# Shaping a nanobody against a putative pterin-4-alpha-carbinolamine dehydratase

This site on a bacterial putative pterin-4-alpha-carbinolamine dehydratase mixes charged and nonpolar chemistry across a helical stretch and a neighbouring strand. Its glutamates need polar partners if they give up their water, while the alanines, leucines and proline beside them offer greasy surface to bury. A binder, here a 125-residue nanobody, has to accommodate both.

Target sequence: MADLIPLAQARCVPRKGSDHKLGEARLAELLPQVPGWELSEGGQALLRTFRFKNYYATMAFVNALAWIAHHEDHHPDLGVHYDRAVVRFSTHDVGGLSENDFICAAKTSALTEQLP

Starting nanobody: EVQLLESGGGEVQPGGSLRLSCAASGFTIGTATVSWYRQAPGKQREWVSTIASDGEIRYAESVKGRFTISRDNAKNTLYLQMSSLRAEDTAVYYCAKLEFIPNIREGRKRFHFYWGQGTLVTVKP

Folding the sequences together gives this model.
């Protein structure tokens, strides 16, 4: 049985060195667990656009995401517009994607399940 | 056109064995990243095993020690040898190819999945 701890319940940990960069086999395992996210930048980043009815709802999501990013000490790059937020996760210390990017992507997706 | 065709599924008793096959066309399996996934009734599709383009092999913890992924480059076929089967292994098994595409435009996915039609494995209670 695969480890049943959902990614959204996992905790980010410090990742240093290229040994923490995800290989193709691990990416194949993780990508289906974050539906709606796409790979970008040659596979070095996770990207998803979240859409909302208005700026109030967009900023509510962005502020909730900021709290998660602070708590996990792993921060996205954000493009914030009236009715959408473009969220990008990557891990500079590994030169690409780490498990932290997937953990935080899953937590971000879980926010949309909790917000009205 | 990339095509993946699974076969080898069927009914088996607990503790039994099956070998699944995935015939590939439209690409060379020996240089691709290819995986097995499964989906039990009422559940989400779950990763089982991958053999990467560089030869790295990984298994889900639930199947480690019981399942073996392999490929036959001459036949362009991916295999999953399953042994010590359990009731919780009952699922439709899918072969998948993870395609790495050069980034043509910013924002484009670099990874895409191609899926087969699936083959049903039933392990009797």
């Amino acid at each position: 049985m695969a480890d049943l701890i959902p990614l959204a319940q996992a905790r980010c940990v410090p990742r240093k060195g290229s040994d923490h960069k995800l290989g193709e086999a691990r990416l194949a395992e993780l990508l289906p667990q974050v539906p709606g996210w796409e790979l970008s930048e040659g596979g070095q980043a996770l990207l998803r656009t979240f859409r909302f009815k208005n700026y109030y709802a967009t900023m509510a999501f962005v502020n909730a995401l900021a709290w998660i990013a602070h708590h996990e000490d792993h921060h996205p790059d954000l493009g914030v517009h009236y009715d959408r937020a473009v969220v990008r996760f990557s891990t500079h210390d590994v030169g690409g994607l780490s498990e932290n990017d997937f953990i935080c992507a899953a937590k971000t997706s879980a926010l949309t399940e909790q917000l009205p | 056109e990339v095509q993946l065709l699974e076969s080898g599924g069927g009914e088996v008793q607990p503790g039994g064995s099956l070998r699944l096959s995935c015939a590939a066309s439209g690409f060379t399996i020996g240089t691709a990243t290819v995986s097995w996934y499964r989906q039990a009734p009422g559940k989400q599709r779950e990763w089982v095993s991958t053999i990467a383009s560089d030869g790295e092999i990984r298994y889900a913890e639930s199947v480690k020690g019981r399942f073996t992924i392999s490929r036959d480059n001459a036949k362009n076929t991916l295999y999953l040898q399953m042994s010590s089967l359990r009731a919780e292994d009952t699922a439709v098994y899918y072969c998948a190819k993870l395609e790495f595409i050069p980034n043509i435009r910013e924002g484009r996915k670099r990874f895409h999945f191609y899926w087969g039609q699936g083959t049903l494995v039933t392990v009797k209670p």

All structures and binding effects described here are computed, with none measured in an experiment. Residues are numbered sequentially along each chain, without an antibody numbering scheme.

In the starting model, the nanobody's Thr33 and Ser53 hydrogen-bond to target Glu24, and its CDR2 loop gathers around target Ala25. In the framework, Tyr37 hydrogen-bonds to the backbone of target Ala28 and Trp47 lies against target Glu29, while CDR3 covers target Leu31 and Pro32. Each round alters the parent sequence, meaning the best nanobody so far.

## Round 1: p.Arg58Asn and p.Lys109Phe

Asparagine at CDR2 position 58 with phenylalanine at CDR3 position 109 is predicted to weaken binding. The parent's Arg58 forms a salt bridge with target Glu29 and rests against target Ala25 and Arg26, while its Lys109 only grazes target Glu38 and Leu39. The variant cannot be placed reliably, possibly because the salt bridge is gone, and the parent sequence stays.

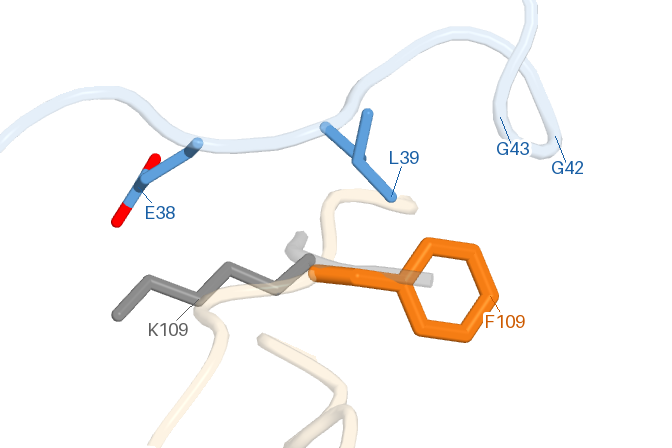
The p.Lys109Phe change, with the old side chain gray, the new one orange, and target Glu38, Leu39, Gly42 and Gly43 blue. Here and below, any dashes link polar atoms that lie close in one sampled model; the discussion ignores those that don't recur across predictions.

## Round 2: p.Ser53Tyr and p.Lys109Leu

With tyrosine at CDR2 position 53 and leucine at 109, predicted affinity is higher. Position 53 trades its hydrogen bond to target Glu24 for packing, and binder Thr33 also settles against that glutamate. Leu109 gains a backbone-to-backbone hydrogen bond with target Leu39, suggesting a better-seated loop. Either change could be responsible, and both enter the parent sequence.

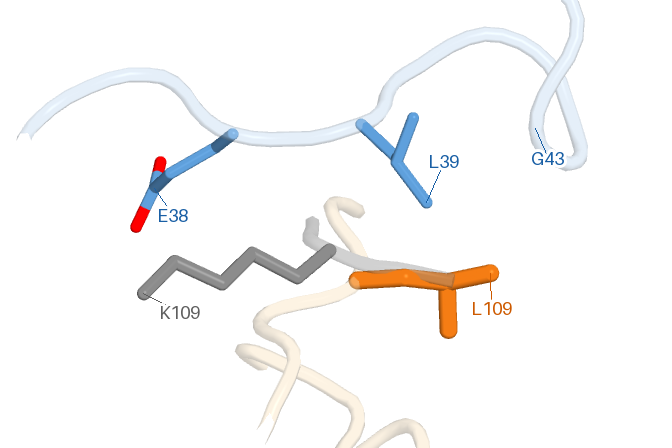
The p.Lys109Leu change beside target Glu38, Leu39 and Gly43.

## Round 3: p.Asn103His and p.Leu109Tyr

Histidine at 103 and tyrosine at 109, both in CDR3, are predicted to be neutral together. His103 brushes target Glu38, as asparagine does. Tyr109 keeps the backbone bond and leans on target Leu39 and Gly42, binder Gly107 forms a backbone bond with that glycine, and binder Arg108 meets target Ser40. These extra contacts bring no evident gain, so neither change is kept.

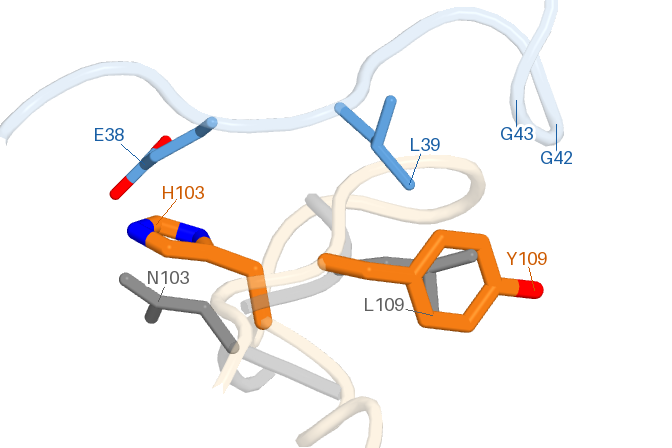
The p.Leu109Tyr and p.Asn103His changes near target Glu38, Leu39 and Gly42.

## Round 4: p.Glu56Trp and p.Glu106Lys

Replacing Glu56 with tryptophan and Glu106 with lysine is predicted to be severely damaging. In CDR2, Glu56 sits against target Ala25, whereas Glu106 in CDR3 has no stable partner. No dependable complex emerges. Crowding by the large indole ring is a plausible cause, although the charge reversal may contribute.

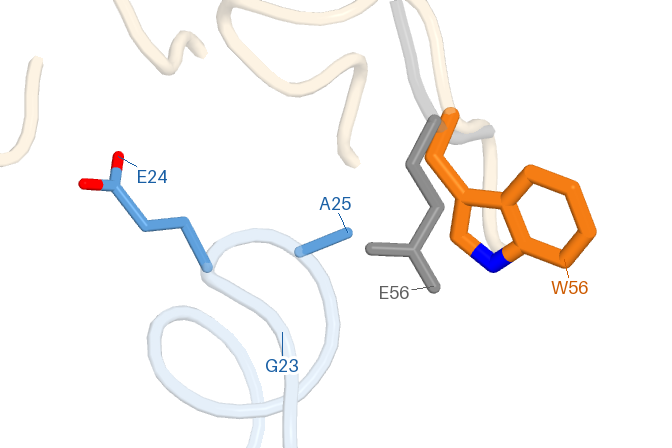
The p.Glu56Trp change with target Gly23, Glu24 and Ala25.

## Round 5: p.Arg58Met and p.Phe111Met

Predicted affinity is much lower with methionine at both 58 and 111. Methionine cannot reproduce the salt bridge from Arg58 to target Glu29, and at CDR3 position 111 it substitutes a flexible chain for the ring touching target Leu31. The variant's orientation is uncertain, and the two effects cannot be separated.

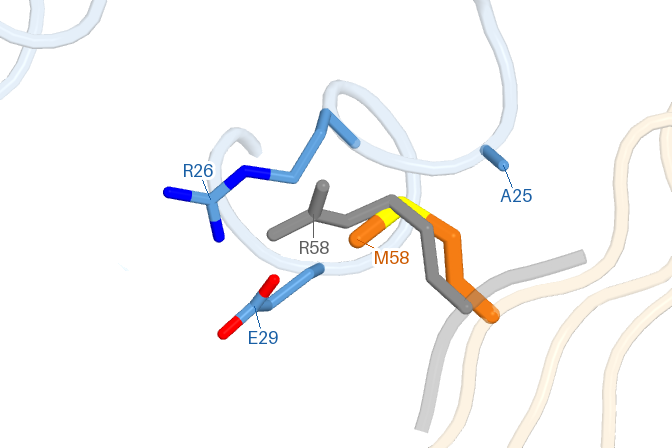
The p.Arg58Met change alongside target Ala25, Arg26 and Glu29.

## Round 6: p.Arg58Ser and p.Leu109Tyr

Serine at 58 combined with tyrosine at 109 is predicted to weaken binding greatly. Without a trustworthy model, the fate of the backbone bond to target Leu39 is unknown. Because Tyr109 appears tolerated in round 3, suspicion falls on serine, which is short and has no charge to offer target Glu29.

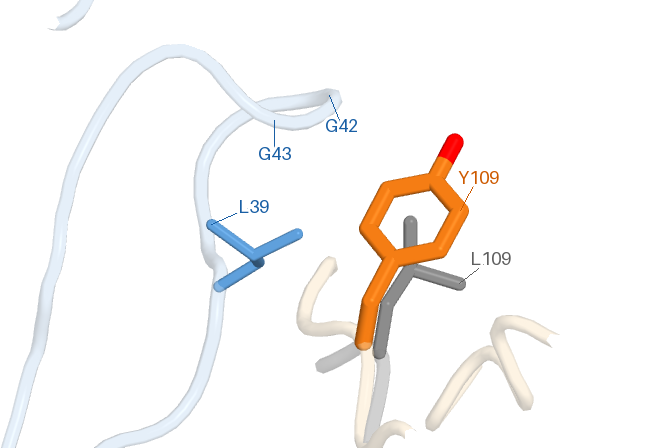
The p.Leu109Tyr change next to target Leu39, Gly42 and Gly43.

## Round 7: p.Phe111Ile

Isoleucine at 111, on its own, is predicted to be strongly deleterious. The parent's phenylalanine lies against target Leu31, but the variant finds no convincing bound arrangement. Both residues are hydrophobic, so shape may matter here: isoleucine branches right beside the backbone and could disturb the loop.

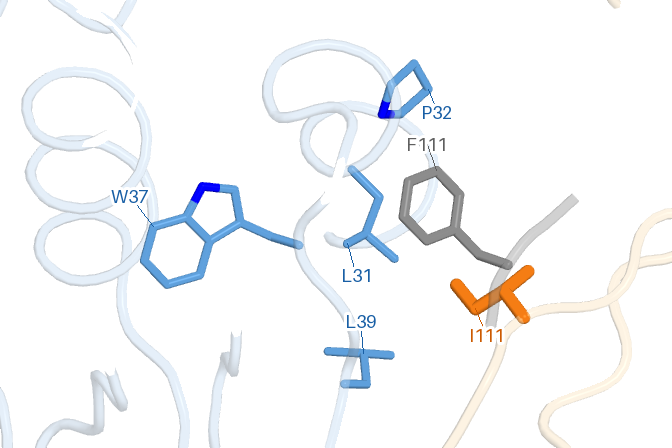
The p.Phe111Ile change among target Leu31, Pro32, Trp37 and Leu39.

## Round 8: p.Thr33Ser and p.Phe100Leu

Trimming Thr33 to serine and Phe100 to leucine lowers predicted affinity sharply. Thr33 in CDR1 both touches and hydrogen-bonds to target Glu24, and Phe100 in CDR3 spans target Glu24, Leu31 and Leu39. These conservative-looking changes may remove useful packing surface, though the model is too uncertain to show which matters.

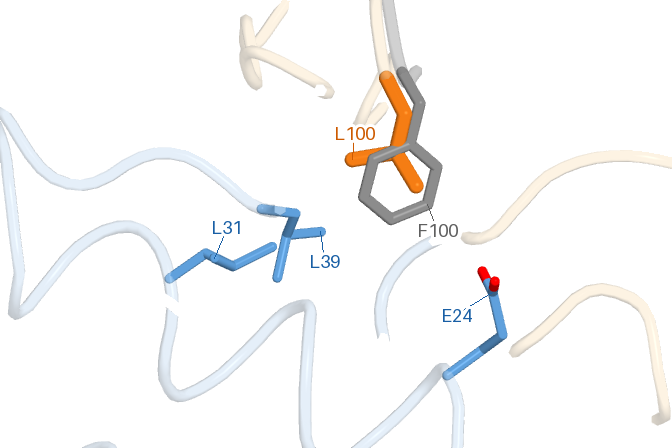
The p.Phe100Leu change with target Glu24, Leu31 and Leu39.

## Round 9: p.Thr50Asn and p.Glu56Asp

Asparagine at 50 and aspartate at 56 are predicted to be highly damaging as a pair. Both original CDR2 residues contact target Ala25, and the variant has no well-defined placement. Each replacement offers less nonpolar surface, which probably suits the alanine's methyl group poorly.

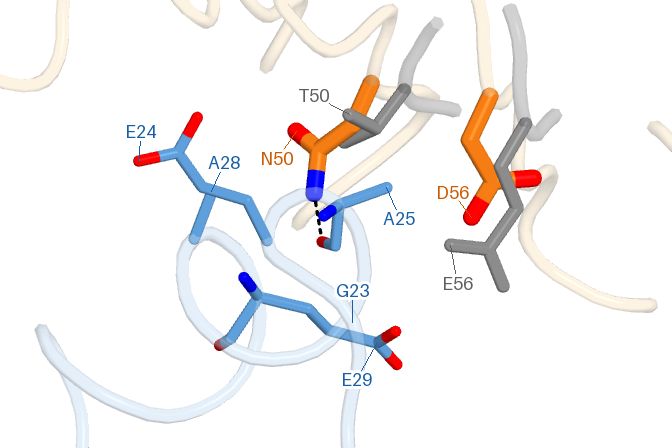
The p.Thr50Asn and p.Glu56Asp changes around target Glu24, Ala25, Ala28 and Glu29.

## Round 10: p.Arg108Pro and p.Phe113Tyr

A large loss of affinity is predicted for proline at 108 with tyrosine at 113. In the parent's CDR3, Arg108 meets target Leu47 and Phe113 covers target Ala28 and Pro32. The new contacts cannot be assigned. Proline might distort the loop, or tyrosine might push a hydroxyl into a nonpolar patch.

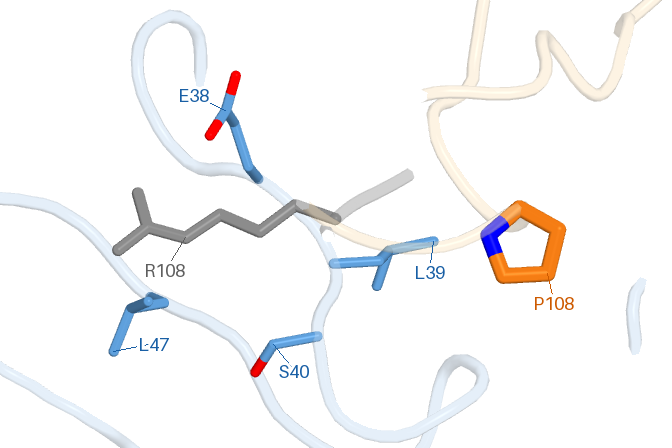
The p.Arg108Pro change laid onto the parent's pose, with target Glu38, Leu39, Ser40 and Leu47.

## Round 11: p.Tyr53His and p.Leu109Val

Histidine at 53 with valine at 109 is predicted to be tolerated, without gain. His53 still rests on target Glu24. Val109 retains the backbone bond and adds packing against target Leu39 and Gly42, while binder Gly107 bonds to that glycine's backbone. Perhaps offsetting this, binder Ala52 and Arg108 lose touch with target Glu24 and Leu47, respectively. The round 2 parent sequence remains.

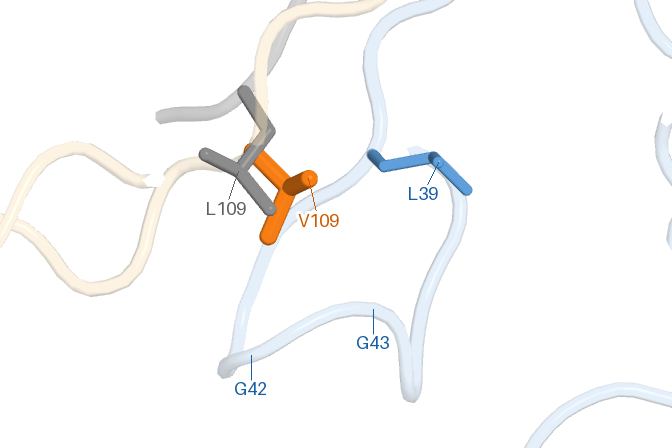
The p.Leu109Val change beside target Leu39, Gly42 and Gly43.

## Round 12: p.Ala52Phe and p.Glu56Phe

Placing phenylalanine at both 52 and 56 is predicted to weaken binding drastically. The binder's small Ala52 fits against target Glu24 and Ala25, with Glu56 also touching the latter. No credible complex results, plausibly because two rings need more room than CDR2 has against the helix.

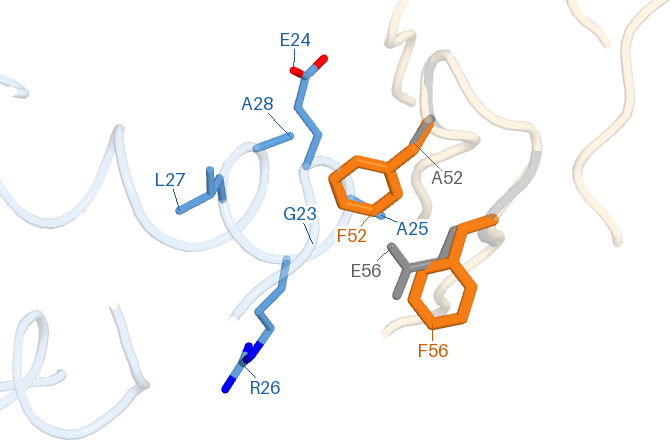
The p.Ala52Phe and p.Glu56Phe changes overlaid on the parent's pose, with target Gly23 through Ala28.

## Round 13: p.Arg58Asp

Aspartate alone at 58 is predicted to be deleterious. It only skims target Ala25 and Arg26, the salt bridge to target Glu29 disappears, and binder Thr33 loses its packing on target Glu24. Although the parent's arginine sits near the like charge of target Arg26, its reach and pairing apparently outweigh that repulsion, consistent with rounds 1, 5 and 6.

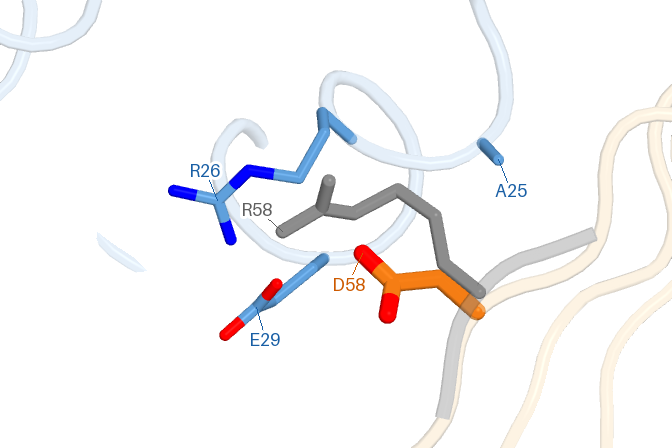
The p.Arg58Asp change with target Ala25, Arg26 and Glu29.

## Round 14: p.Glu106Leu and p.Arg108Thr

Leucine at 106 together with threonine at 108 is predicted to be advantageous. Where Arg108 touches target Leu47, Thr108 lies along target Glu38, Leu39 and Ser40 and hydrogen-bonds to the glutamate. Position 106, previously unpartnered, just reaches target Glu38. Binder Leu98 and Phe111 also gain contact with target Glu24 and Pro32, respectively. A compact polar residue may suit the strand, but neither change is tested alone, and both are carried forward.

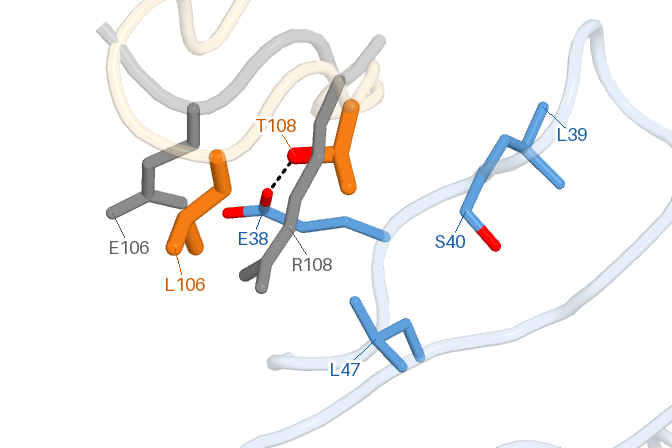
The p.Arg108Thr and p.Glu106Leu changes near target Glu38, Leu39, Ser40 and Leu47.

## Round 15: p.Thr33Asp and p.Leu109Gly

Predicted affinity is far lower with aspartate at 33 and glycine at 109. Aspartate puts a negative charge where threonine hydrogen-bonds to target Glu24, inviting repulsion. Glycine could loosen the backbone that pairs with target Leu39. Both explanations are inferences, since the bound geometry is unresolved.

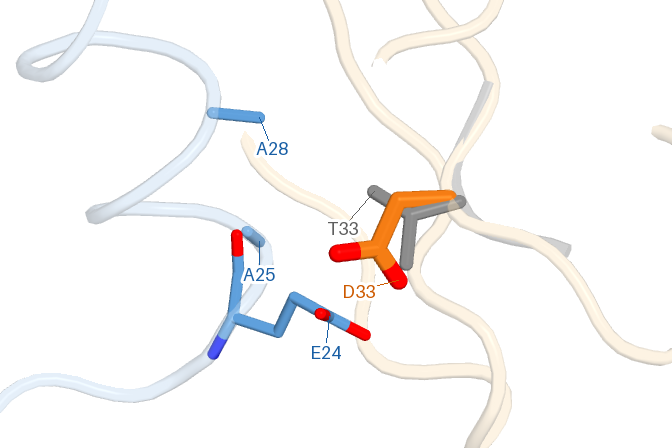
The p.Thr33Asp change superimposed on the parent's pose, with target Glu24, Ala25 and Ala28.

## Round 16: p.Thr108Arg and p.Phe111Ala

Restoring arginine at 108 while introducing alanine at 111 is predicted to weaken binding. Arg108 forms a salt bridge with target Glu38 and returns to target Leu47, but threonine's packing along the strand is lost, as are the contacts of binder Asn103 and Arg110 with that glutamate. Ala111 keeps target Leu31 and releases Pro32. The new salt bridge seemingly cannot repay these losses.

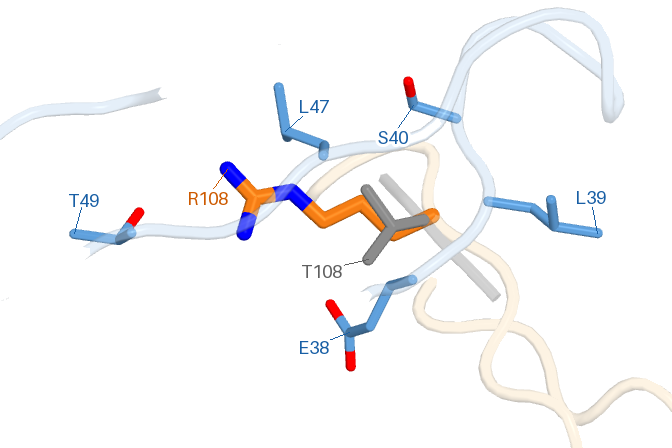
The p.Thr108Arg change alongside target Glu38, Leu39, Ser40 and Leu47.

## Round 17: p.Phe111Pro

Proline at 111 is predicted to strengthen binding and joins the parent sequence. It keeps contact with target Leu31 but gives up Pro32, and binder Leu98 leaves target Glu24, so contacts do not explain the gain. Proline's constrained backbone may hold CDR3 in a favorable shape that isoleucine does not support.

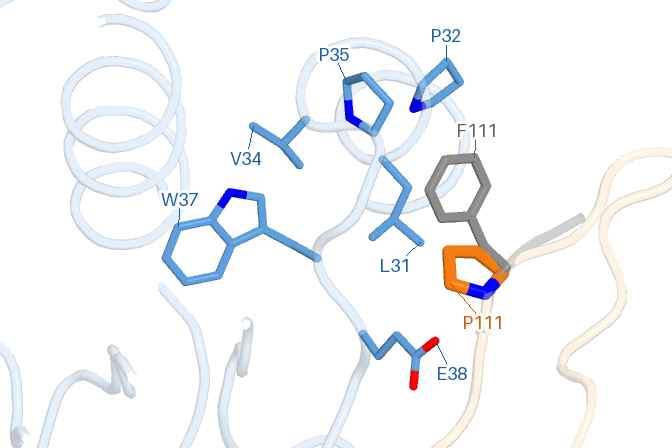
The p.Phe111Pro change among target Leu31, Pro32, Val34 and Trp37.

## The resulting nanobody

The best design carries p.Ser53Tyr, p.Glu106Leu, p.Arg108Thr, p.Lys109Leu and p.Phe111Pro. Its interface is modelled with confidence, and its predicted affinity is far higher than that of the start.

Final sequence: EVQLLESGGGEVQPGGSLRLSCAASGFTIGTATVSWYRQAPGKQREWVSTIAYDGEIRYAESVKGRFTISRDNAKNTLYLQMSSLRAEDTAVYYCAKLEFIPNIRLGTLRPHFYWGQGTLVTVKP

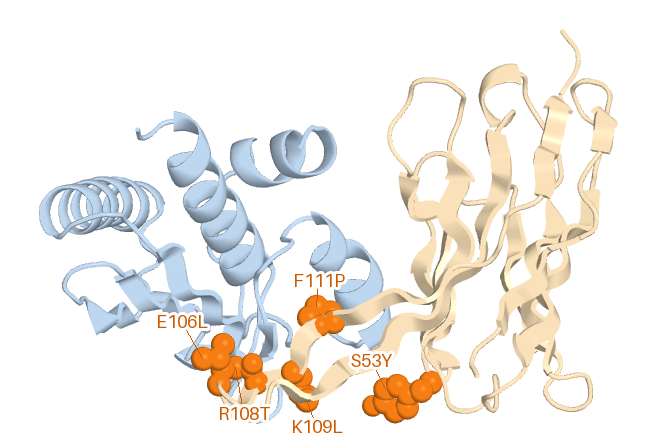
The whole complex, with the target pale blue, the nanobody pale orange and side chains that differ from the start as orange spheres.

## What this target wants from a binder

Against the target helix, the predictions favor a long, positive Arg58 to pair with target Glu29, and a neutral hydrogen-bonding Thr33 facing target Glu24, accompanied by a ring at binder position 53. They also favor keeping the binder's Thr50, small Ala52 and Glu56 around target Ala25, and its Phe100 and Phe113 over the nonpolar patch. Apart from Arg58, these preferences rest on paired changes.

Along the target strand, the models favor a compact Thr108 bonding to target Glu38, together with binder Leu106. Binder position 109 pairs with target Leu39 through its backbone, whether it holds leucine, valine or tyrosine. At position 111, over target Leu31, proline is preferred.

The predictions argue against isoleucine at 111, acidic residues at 58 and probably 33, and bulky aromatics at 52 and 56. They also caution against simply adding contacts, since the fit of the whole loop appears to matter more.